# Side-chain replacements in a minibinder against a Kordiimonas gamma-glutamylcyclotransferase family protein

The starting design was a 63-residue minibinder that laid two helices across a surface formed largely by strands of its target, a gamma-glutamylcyclotransferase family protein from Kordiimonas. Nothing here was measured; every structure and outcome was computed.

Target sequence: MPSYIWIQAIMVERKIQVFFYGALMSSDVMQSLGIKRRAFAPAQISGYELIIGSSATLVDSGDGIVYGILANLTHTELKQVYESHTSSVGLAGYVPEPVLVQTRGGKVVASLTYIMPEVENAAPRPGYVEKILEAAKSYGFPAWYRTHIQRFLPQSEERVA

Starting design: DDDDDDDDDDEETLLELIEALRYLLERAREEKNDDPEAYEYTKRQIKKILRMLAAFIWRNYIR

This is the structural model for those sequences.
């Protein structure tokens, strides 16, 4: 009896649902943080708006919609993502917030998302917005949403320096 | 009213909420001495998830 229970506990990992809306939607970014590649479900939340300063975050918005992915991660995987200080795409300084996420099939999933409470007014690193935009295209997010992301790209400028 | 297949979806949602709460509690414990501003923020999120749990229980027991 006890060994049977132990075997079952070893085979079942505890996981938590997390909604990602930034660079972590990129499978390459996830993999760079040690998360094995796997399929993630496209999803959305209401009542927020995406903004991108030095990094992506969410702000409250009455009618806003944010598109992203649901990732079912272990607490160890979350620590790898959250505590990575060697990657510009990690979540250092982000705080978890509970949200209700809606999948394309209409299922509502209770999840965490990660918010930067005070966004710096600095430009993001080169390539950062492009990674988010490419992920949004890959997951088939609506054209208006991809246009919203594009507004955060650096303007094209002549080479000065 | 109906006692059909709703139990599987409700149980899954309850487990999701409990796991999120467990994570927030552990995070608050780690932040308490190391990052007071993050600790206060995480406490507000714990209150938020407790309200989500209460609303879930209310809908499933009263309706």
């Amino acid at each position: 009896m006890p060994s049977y229970i132990w075997i079952q506990a070893i085979m079942v990992e505890r996981k938590i649902q997390v909604f990602f809306y930034g660079a972590l939607m990129s499978s390459d970014v996830m993999q760079s943080l040690g998360i094995k590649r796997r399929a993630f479900a496209p999803a959305q939340i209401s009542g927020y708006e995406l903004i991108i300063g030095s990094s992506a975050t969410l702000v409250d918005s009455g009618d806003g919609i944010v598109y992203g992915i649901l990732a079912n991660l272990t607490h160890t995987e979350l620590k790898q993502v959250y505590e990575s200080h060697t990657s510009s795409v990690g979540l250092a300084g982000y705080v978890p917030e509970p949200v209700l996420v809606q999948t394309r099939g209409g299922k509502v999933v209770a999840s965490l998302t990660y918010i930067m409470p005070e966004v710096e007014n600095a430009a993001p690193r080169p390539g950062y917005v492009e990674k988010i935009l490419e992920a949004a295209k890959s997951y088939g997010f609506p054209a208006w949403y991809r246009t919203h992301i594009q507004r955060f790209l650096p303007q094209s400028e002549e080479r000065v320096a | 009213d109906d006692d059909d297949d709703d139990d599987d979806d409700d149980e899954e949602t309850l487990l999701e909420l409990i796991e999120a709460l467990r994570y927030l509690l552990e995070r608050a414990r780690e932040e308490k001495n190391d990052d007071p501003e993050a600790y206060e923020y995480t406490k507000r999120q714990i209150k938020k998830i407790l309200r989500m749990l209460a609303a879930f229980i209310w809908r499933n027991y009263i309706r």

On the binder's first helix, Y23 lay among target I16, H75, L78, P96 and L112 and formed a hydrogen bond to target Y114. Binder A20 and L24 also touched target L112, while binder E16 bonded to the backbone of target A110 and binder E12 paired with target K107. On the second helix, Q45, K48, I49 and M52 gathered around target P98. Each mutant was built on and compared with the best design so far, called the parent.

## Y23F

The predicted effect of Y23F on binding was detrimental. Phenylalanine kept the ring but lacked the hydroxyl that had bonded to target Y114, and the mutant could not be placed reliably on the target. The starting interface may have depended on that bond.

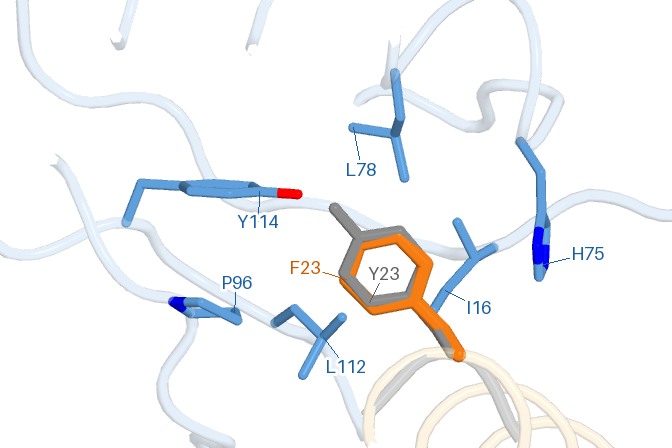
Y23F overlaid on the parent's pose, with the old side chain gray, the new one orange, and target residues, including H75, L112 and Y114, blue. Dashes in these pictures mark polar contacts in a single prediction; the text counts only contacts that most of the models share.

## A20Q, Y23W and I49L

As far as modelled binding went, A20Q, Y23W and I49L together were unfavorable. The original residues had touched target L112, the pocket around L78, and P98, respectively. No dependable complex emerged, so a cost from placing polar glutamine against nonpolar surface was only one possible explanation.

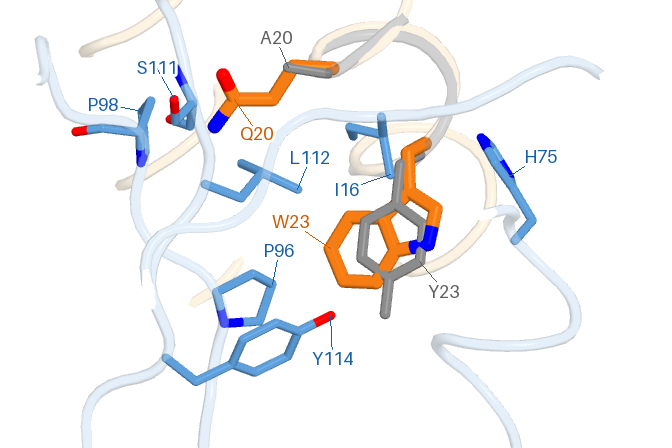
Y23W and A20Q overlaid on the parent's pose, with target I16, H75, L112 and Y114.

## R22H, L24S and Q45M

The binder was altered by R22H, L24S and Q45M, and its predicted grip loosened. Binder R22 had been near target R14, and binder Q45 against target E97 and P98. Serine probably could not cover target P96 and L112 as leucine had, although the mutant's placement was too uncertain to confirm this.

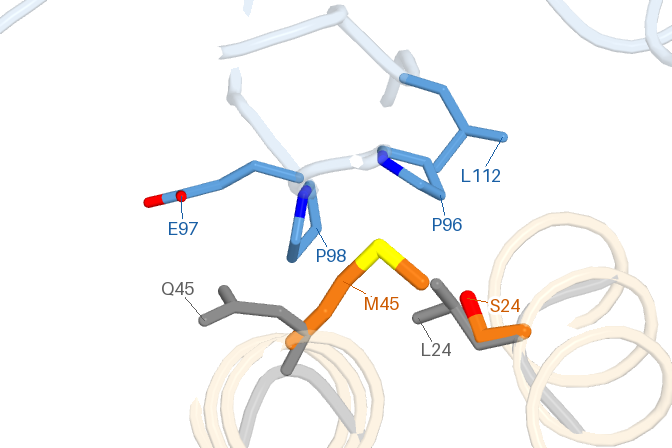
Q45M and L24S with target P96, E97, P98 and L112.

## E16Q, R22N and L24G

With E16Q, R22N and L24G, the computed affinity fell, and no clear binding mode remained. Glutamine could in principle still bond to the backbone of target A110, and asparagine removed a positive charge near target R14. Glycine was the likelier liability, since it deleted a nonpolar contact and tends to destabilize helices.

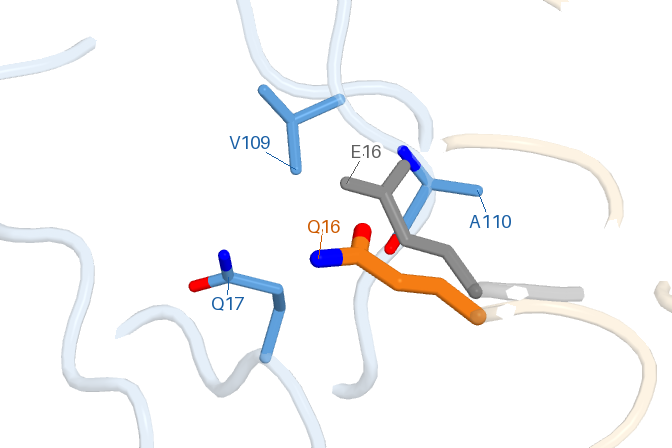
E16Q overlaid on the parent's pose, with target Q17, V109 and A110.

## E16H, Y23V and M52A

Compared with the parent, the binder carrying E16H, Y23V and M52A showed a predicted loss of affinity. Valine and alanine shortened side chains that had reached target L78 and L100, respectively, and histidine may have disturbed the bond to target A110. Without a trustworthy structure, the cause remained open.

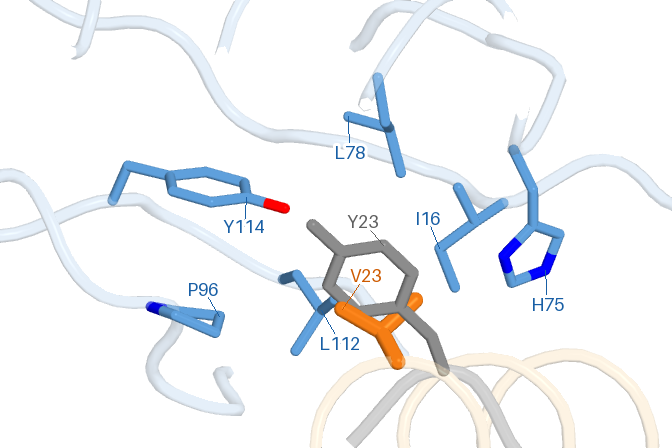
Y23V with target I16, H75, L78, P96, L112 and Y114.

## D9N, Y23F and L24F

When D9N, Y23F and L24F were put into the binder, predicted affinity rose sharply, and this mutant became the parent. Binder F24 kept leucine's contacts with target P96 and L112 and extended to E97 and P98. Binder N9 touched target K107 and bonded to the backbone of V108, where aspartate had made no lasting contact. Binder T13 and Y41 also gained hydrogen bonds to the target backbone.

Binder F23 stayed in its pocket without the bond to target Y114, and binder R27 lost hold of target Y82. Since Y23F alone had been harmful, one or both of its companions presumably compensated.

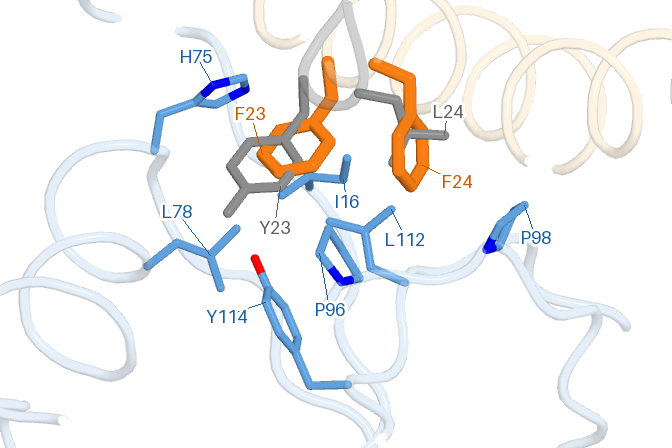
Y23F and L24F with target I16, L78, P96, P98, L112 and Y114.

## A20V

The effect of A20V on computed binding was strongly favorable, and it was carried forward. Alanine had only grazed target I16 and L112, whereas valine rested against target I16, P98, A110 and S111. Its added methyl groups apparently filled spare room between the helix and the target's strands, outweighing the loss of the backbone bond made by binder N9.

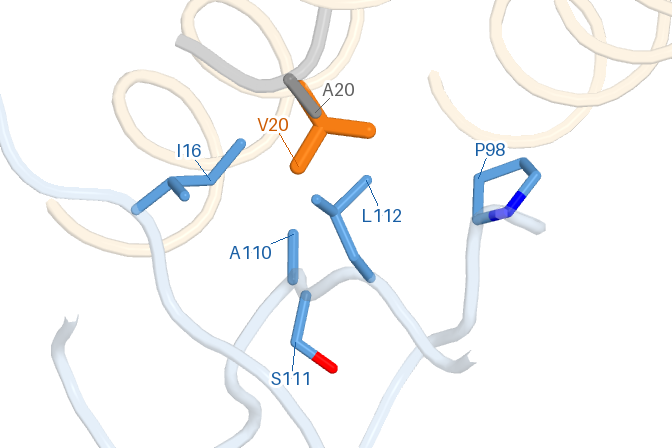
A20V with target I16, P98, A110, S111 and L112.

## E37A, Q45M and I49T

For predicted binding, E37A, Q45M and I49T were jointly beneficial, and all three entered the parent. Binder M45 lay along target E97 and P98, where glutamine had by then reached only P98. Binder T49 largely withdrew from that proline, and position 37 made no stable contact before or after. Methionine's flexible, nonpolar chain was a plausible source of the gain, but was not tested alone.

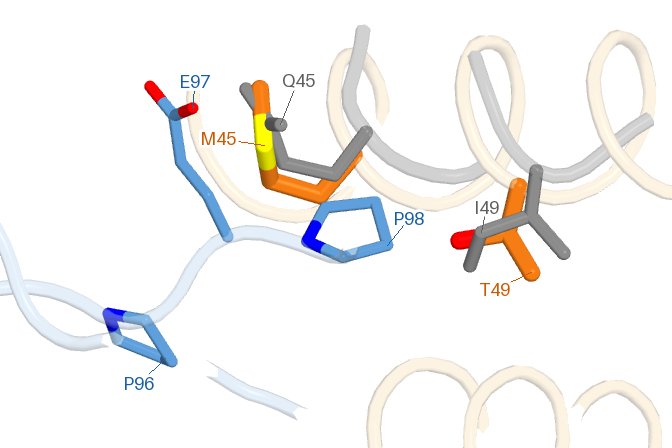
Q45M and I49T with target P96, E97 and P98.

## N9W, E12Q and F24N

The replacements N9W, E12Q and F24N were introduced, and the modelled grip loosened greatly. Binder N24 scarcely reached target L112 and gave up the ring's coverage of target P96 through P98, while binder Q12 lost the salt bridge to target K107. New contacts from binder W9 to target L100 and V108 did not make up the difference. Losing the ring was probably the main cost.

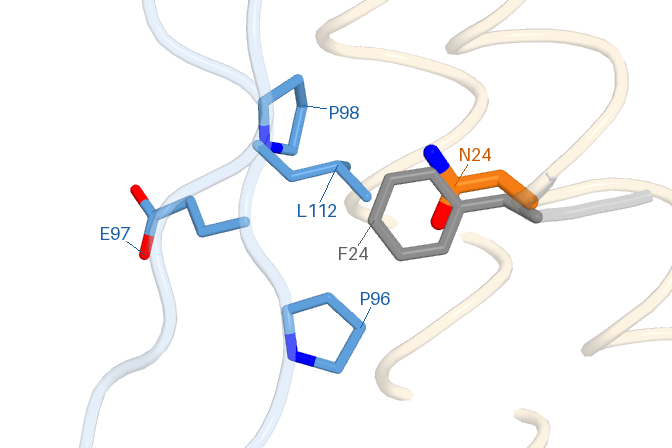
F24N with target P96, E97, P98 and L112.

## E16Q, P36S and Y41H

With E16Q, P36S and Y41H, the expected affinity stayed about where it was, and the parent was retained. Binder Q16 and H41 reproduced their predecessors' hydrogen bonds to the backbone of target A110 and P96, which may explain the tolerance. Neither proline nor serine at binder position 36 engaged the target steadily.

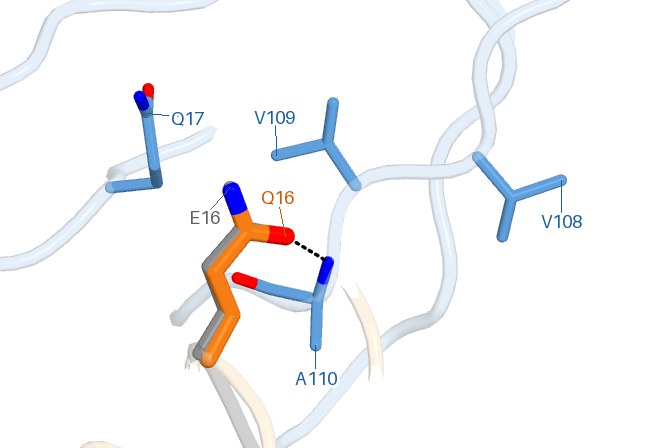
E16Q with target Q17, V108, V109 and A110.

## D34V

Relative to the parent, the binder carrying D34V showed essentially no change in predicted affinity, and it was not kept. Neither side chain made a persistent target contact, so exchanging a charge for a nonpolar group presumably left the interface undisturbed.

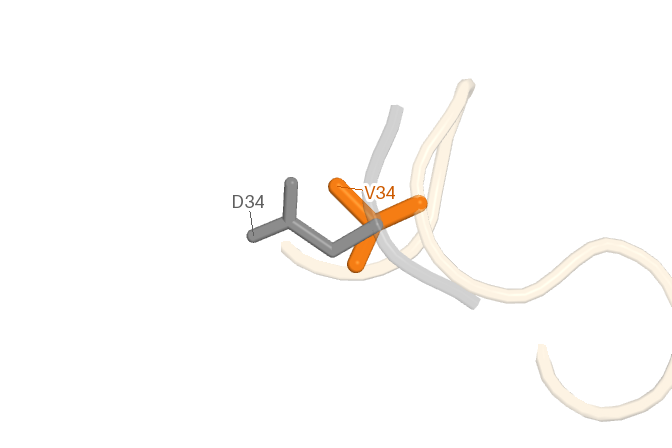
D34V, with no target residue near enough to be drawn.

## E16Q, R22E and Y41H

When E16Q, R22E and Y41H were introduced, computed affinity roughly held, and the parent stood. Binder Q16 and H41 again kept their backbone bonds. Reversing the charge at binder position 22 turned a likely repulsion from target R14 into a salt bridge, but binder E19 lost its own bridge to that arginine. One ion pair seemed simply to replace another.

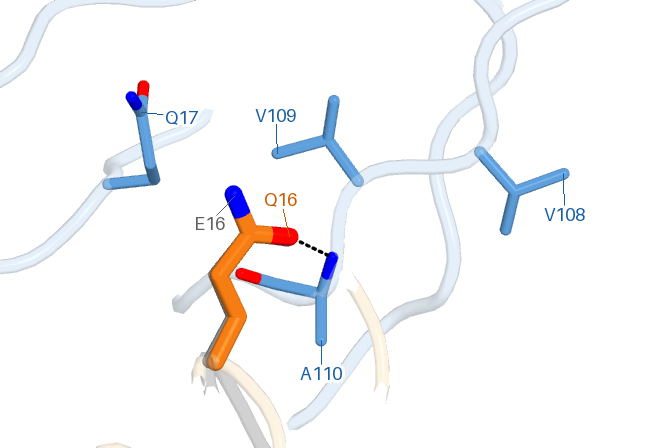
E16Q beside target Q17, V108, V109 and A110.

## V20F

The predicted effect of V20F was detrimental, so valine remained. The ring added contacts with target A110 and L112, but binder E16 traded its backbone bond at target A110 for one at Q17, and packing against target V108 and V109 was lost. Phenylalanine was probably too bulky to fit without disturbing the neighboring turns of the helix.

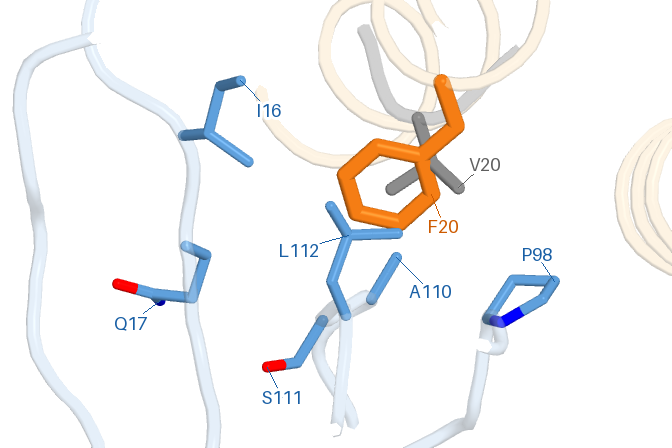
V20F with target I16, Q17, P98, A110, S111 and L112.

## T49V

In terms of modelled binding, T49V was about neutral and was not adopted. Replacing threonine's hydroxyl with a methyl group restored a fuller contact with target P98. That proline was already surrounded by other binder side chains, so further coverage may have had little value.

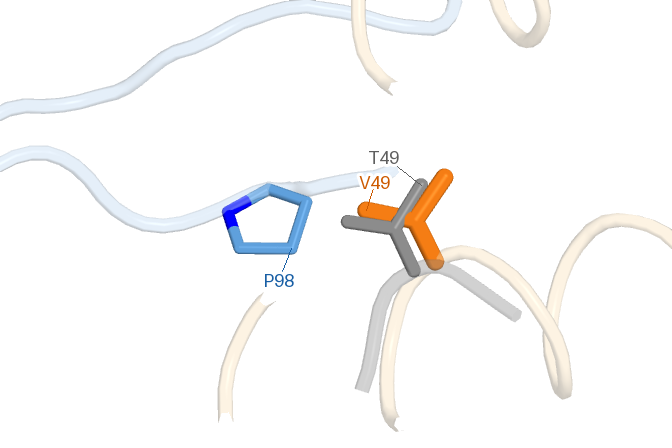
T49V with target P98.

## Y41H

The binder was altered by Y41H alone, and its predicted grip stayed much the same, leaving the parent in place. Like tyrosine, histidine leaned on target V95 and bonded to the backbone of target P96. Either ring, with its hydrogen-bond donor, appeared sufficient.

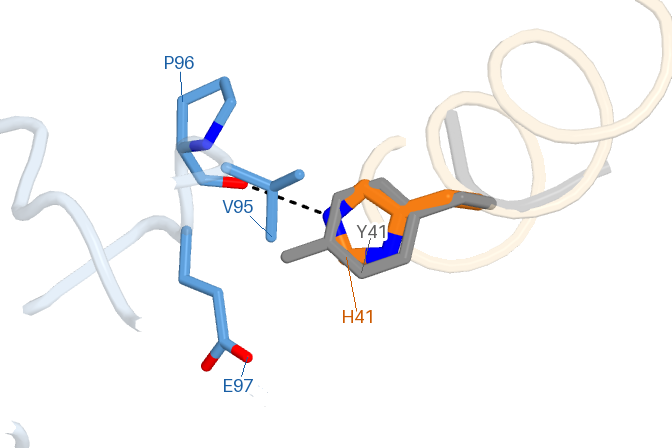
Y41H with target V95, P96 and E97.

## T13S, E16A and R27E

With T13S, E16A and R27E, the computed affinity declined, and the mutant was set aside. Binder S13 and A16 lost the hydrogen bonds to the backbone of target V108 and A110 and only brushed that strand. Binder E27 lacked arginine's contact with target P96. Release of the strand was a reasonable explanation, though the three effects could not be separated.

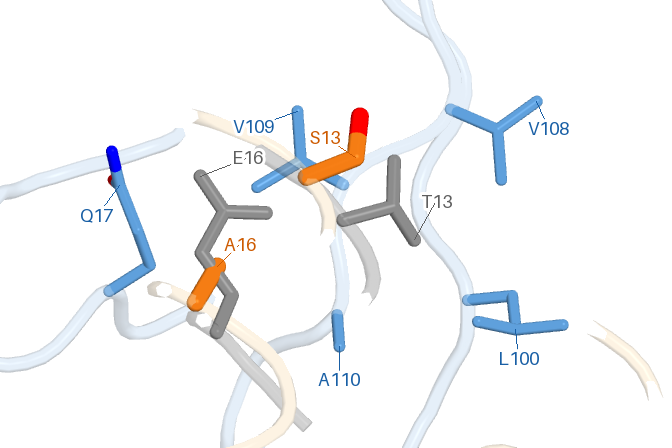
E16A and T13S with target Q17, L100, V108, V109 and A110.

## E16Q, E19Q and Y41H

Against the parent, the mutant carrying E16Q, E19Q and Y41H showed no appreciable change in predicted affinity and was not retained. The backbone bonds from binder positions 16 and 41 survived, while binder Q19 gave up the salt bridge to target R14. That pairing with a target loop therefore seemed to contribute little.

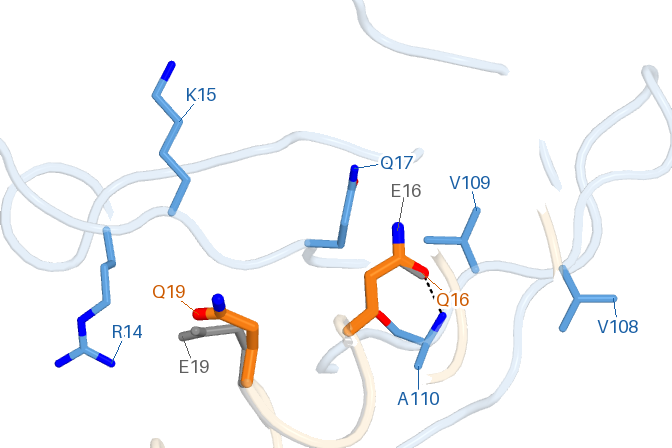
E16Q and E19Q with target R14, K15, Q17, V109 and A110.

## E16L, V20Q and R22E

When E16L, V20Q and R22E were put into the binder, expected affinity fell steeply, and the parent was kept. No reliable bound arrangement was found. Leucine's side chain could not bond to target A110, and glutamine brought a polar amide to where valine had met target I16 and P98. These were likelier causes than R22E, which had been tolerated in another combination.

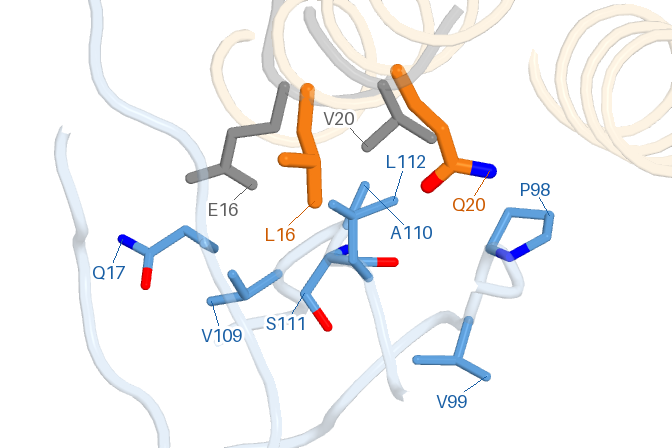
V20Q and E16L overlaid on the parent's pose, with target Q17, P98, A110 and L112.

## E12K, E16Q and F23W

The combined effect of E12K, E16Q and F23W on predicted binding was roughly neutral, and the parent was unchanged. Binder W23 kept phenylalanine's contacts and also reached target H75, while the salt bridges from binder positions 12 and 19 to target K107 and R14 disappeared. Either those bridges mattered little or the larger ring offset their loss.

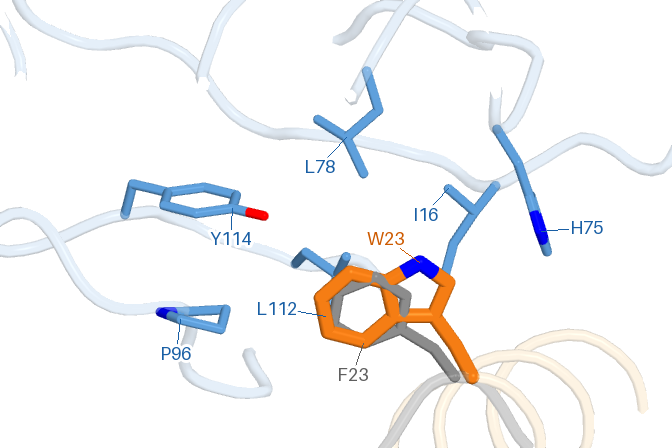
F23W with target I16, H75, L78, P96, L112 and Y114.

## D9N, A20V, Y23F, L24F, E37A, Q45M and I49T together

The best design carried these seven replacements. It was predicted to bind far better than the starting design, and its interface was modelled with confidence.

Final design: DDDDDDDDNDEETLLELIEVLRFFLERAREEKNDDPAAYEYTKRMIKKTLRMLAAFIWRNYIR

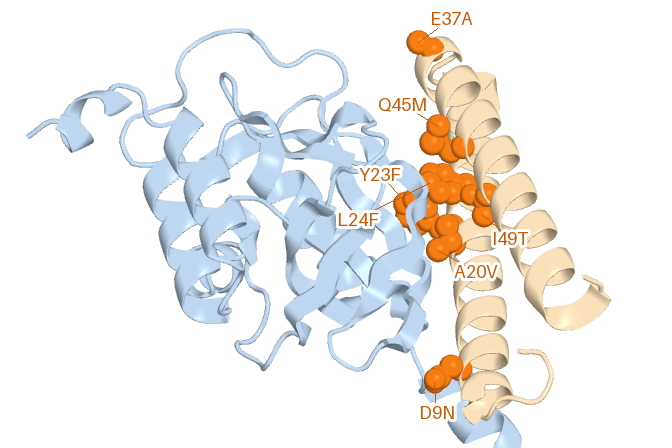
The final complex, with the target pale blue, the binder pale orange, and side chains that differ from the start as orange spheres.

The predictions favored a nonpolar core at binder positions 20, 23 and 24, covering target I16, L78, P96, P98 and L112. The evidence was cleanest at position 20, where valine surpassed both alanine and phenylalanine in single replacements. Position 24 did best with phenylalanine, although it was only changed alongside others. Position 23 accepted phenylalanine or tryptophan in the remodelled interface, but removing its tyrosine hydroxyl hurt the starting design.

Around this core, the predictions favored side chains able to hydrogen-bond to the target backbone: threonine at binder position 13, glutamate or glutamine at 16, and tyrosine or histidine at 41. Binder M45, K48 and M52 completed the cover over target P98, whereas rearranging charges near target R14 brought no evident gain. The choices to avoid, judged mostly from combined replacements, were small or polar residues at position 24, glutamine or a bulky ring at 20, and side chains at 13 and 16 that gave up their bonds to the target's strand.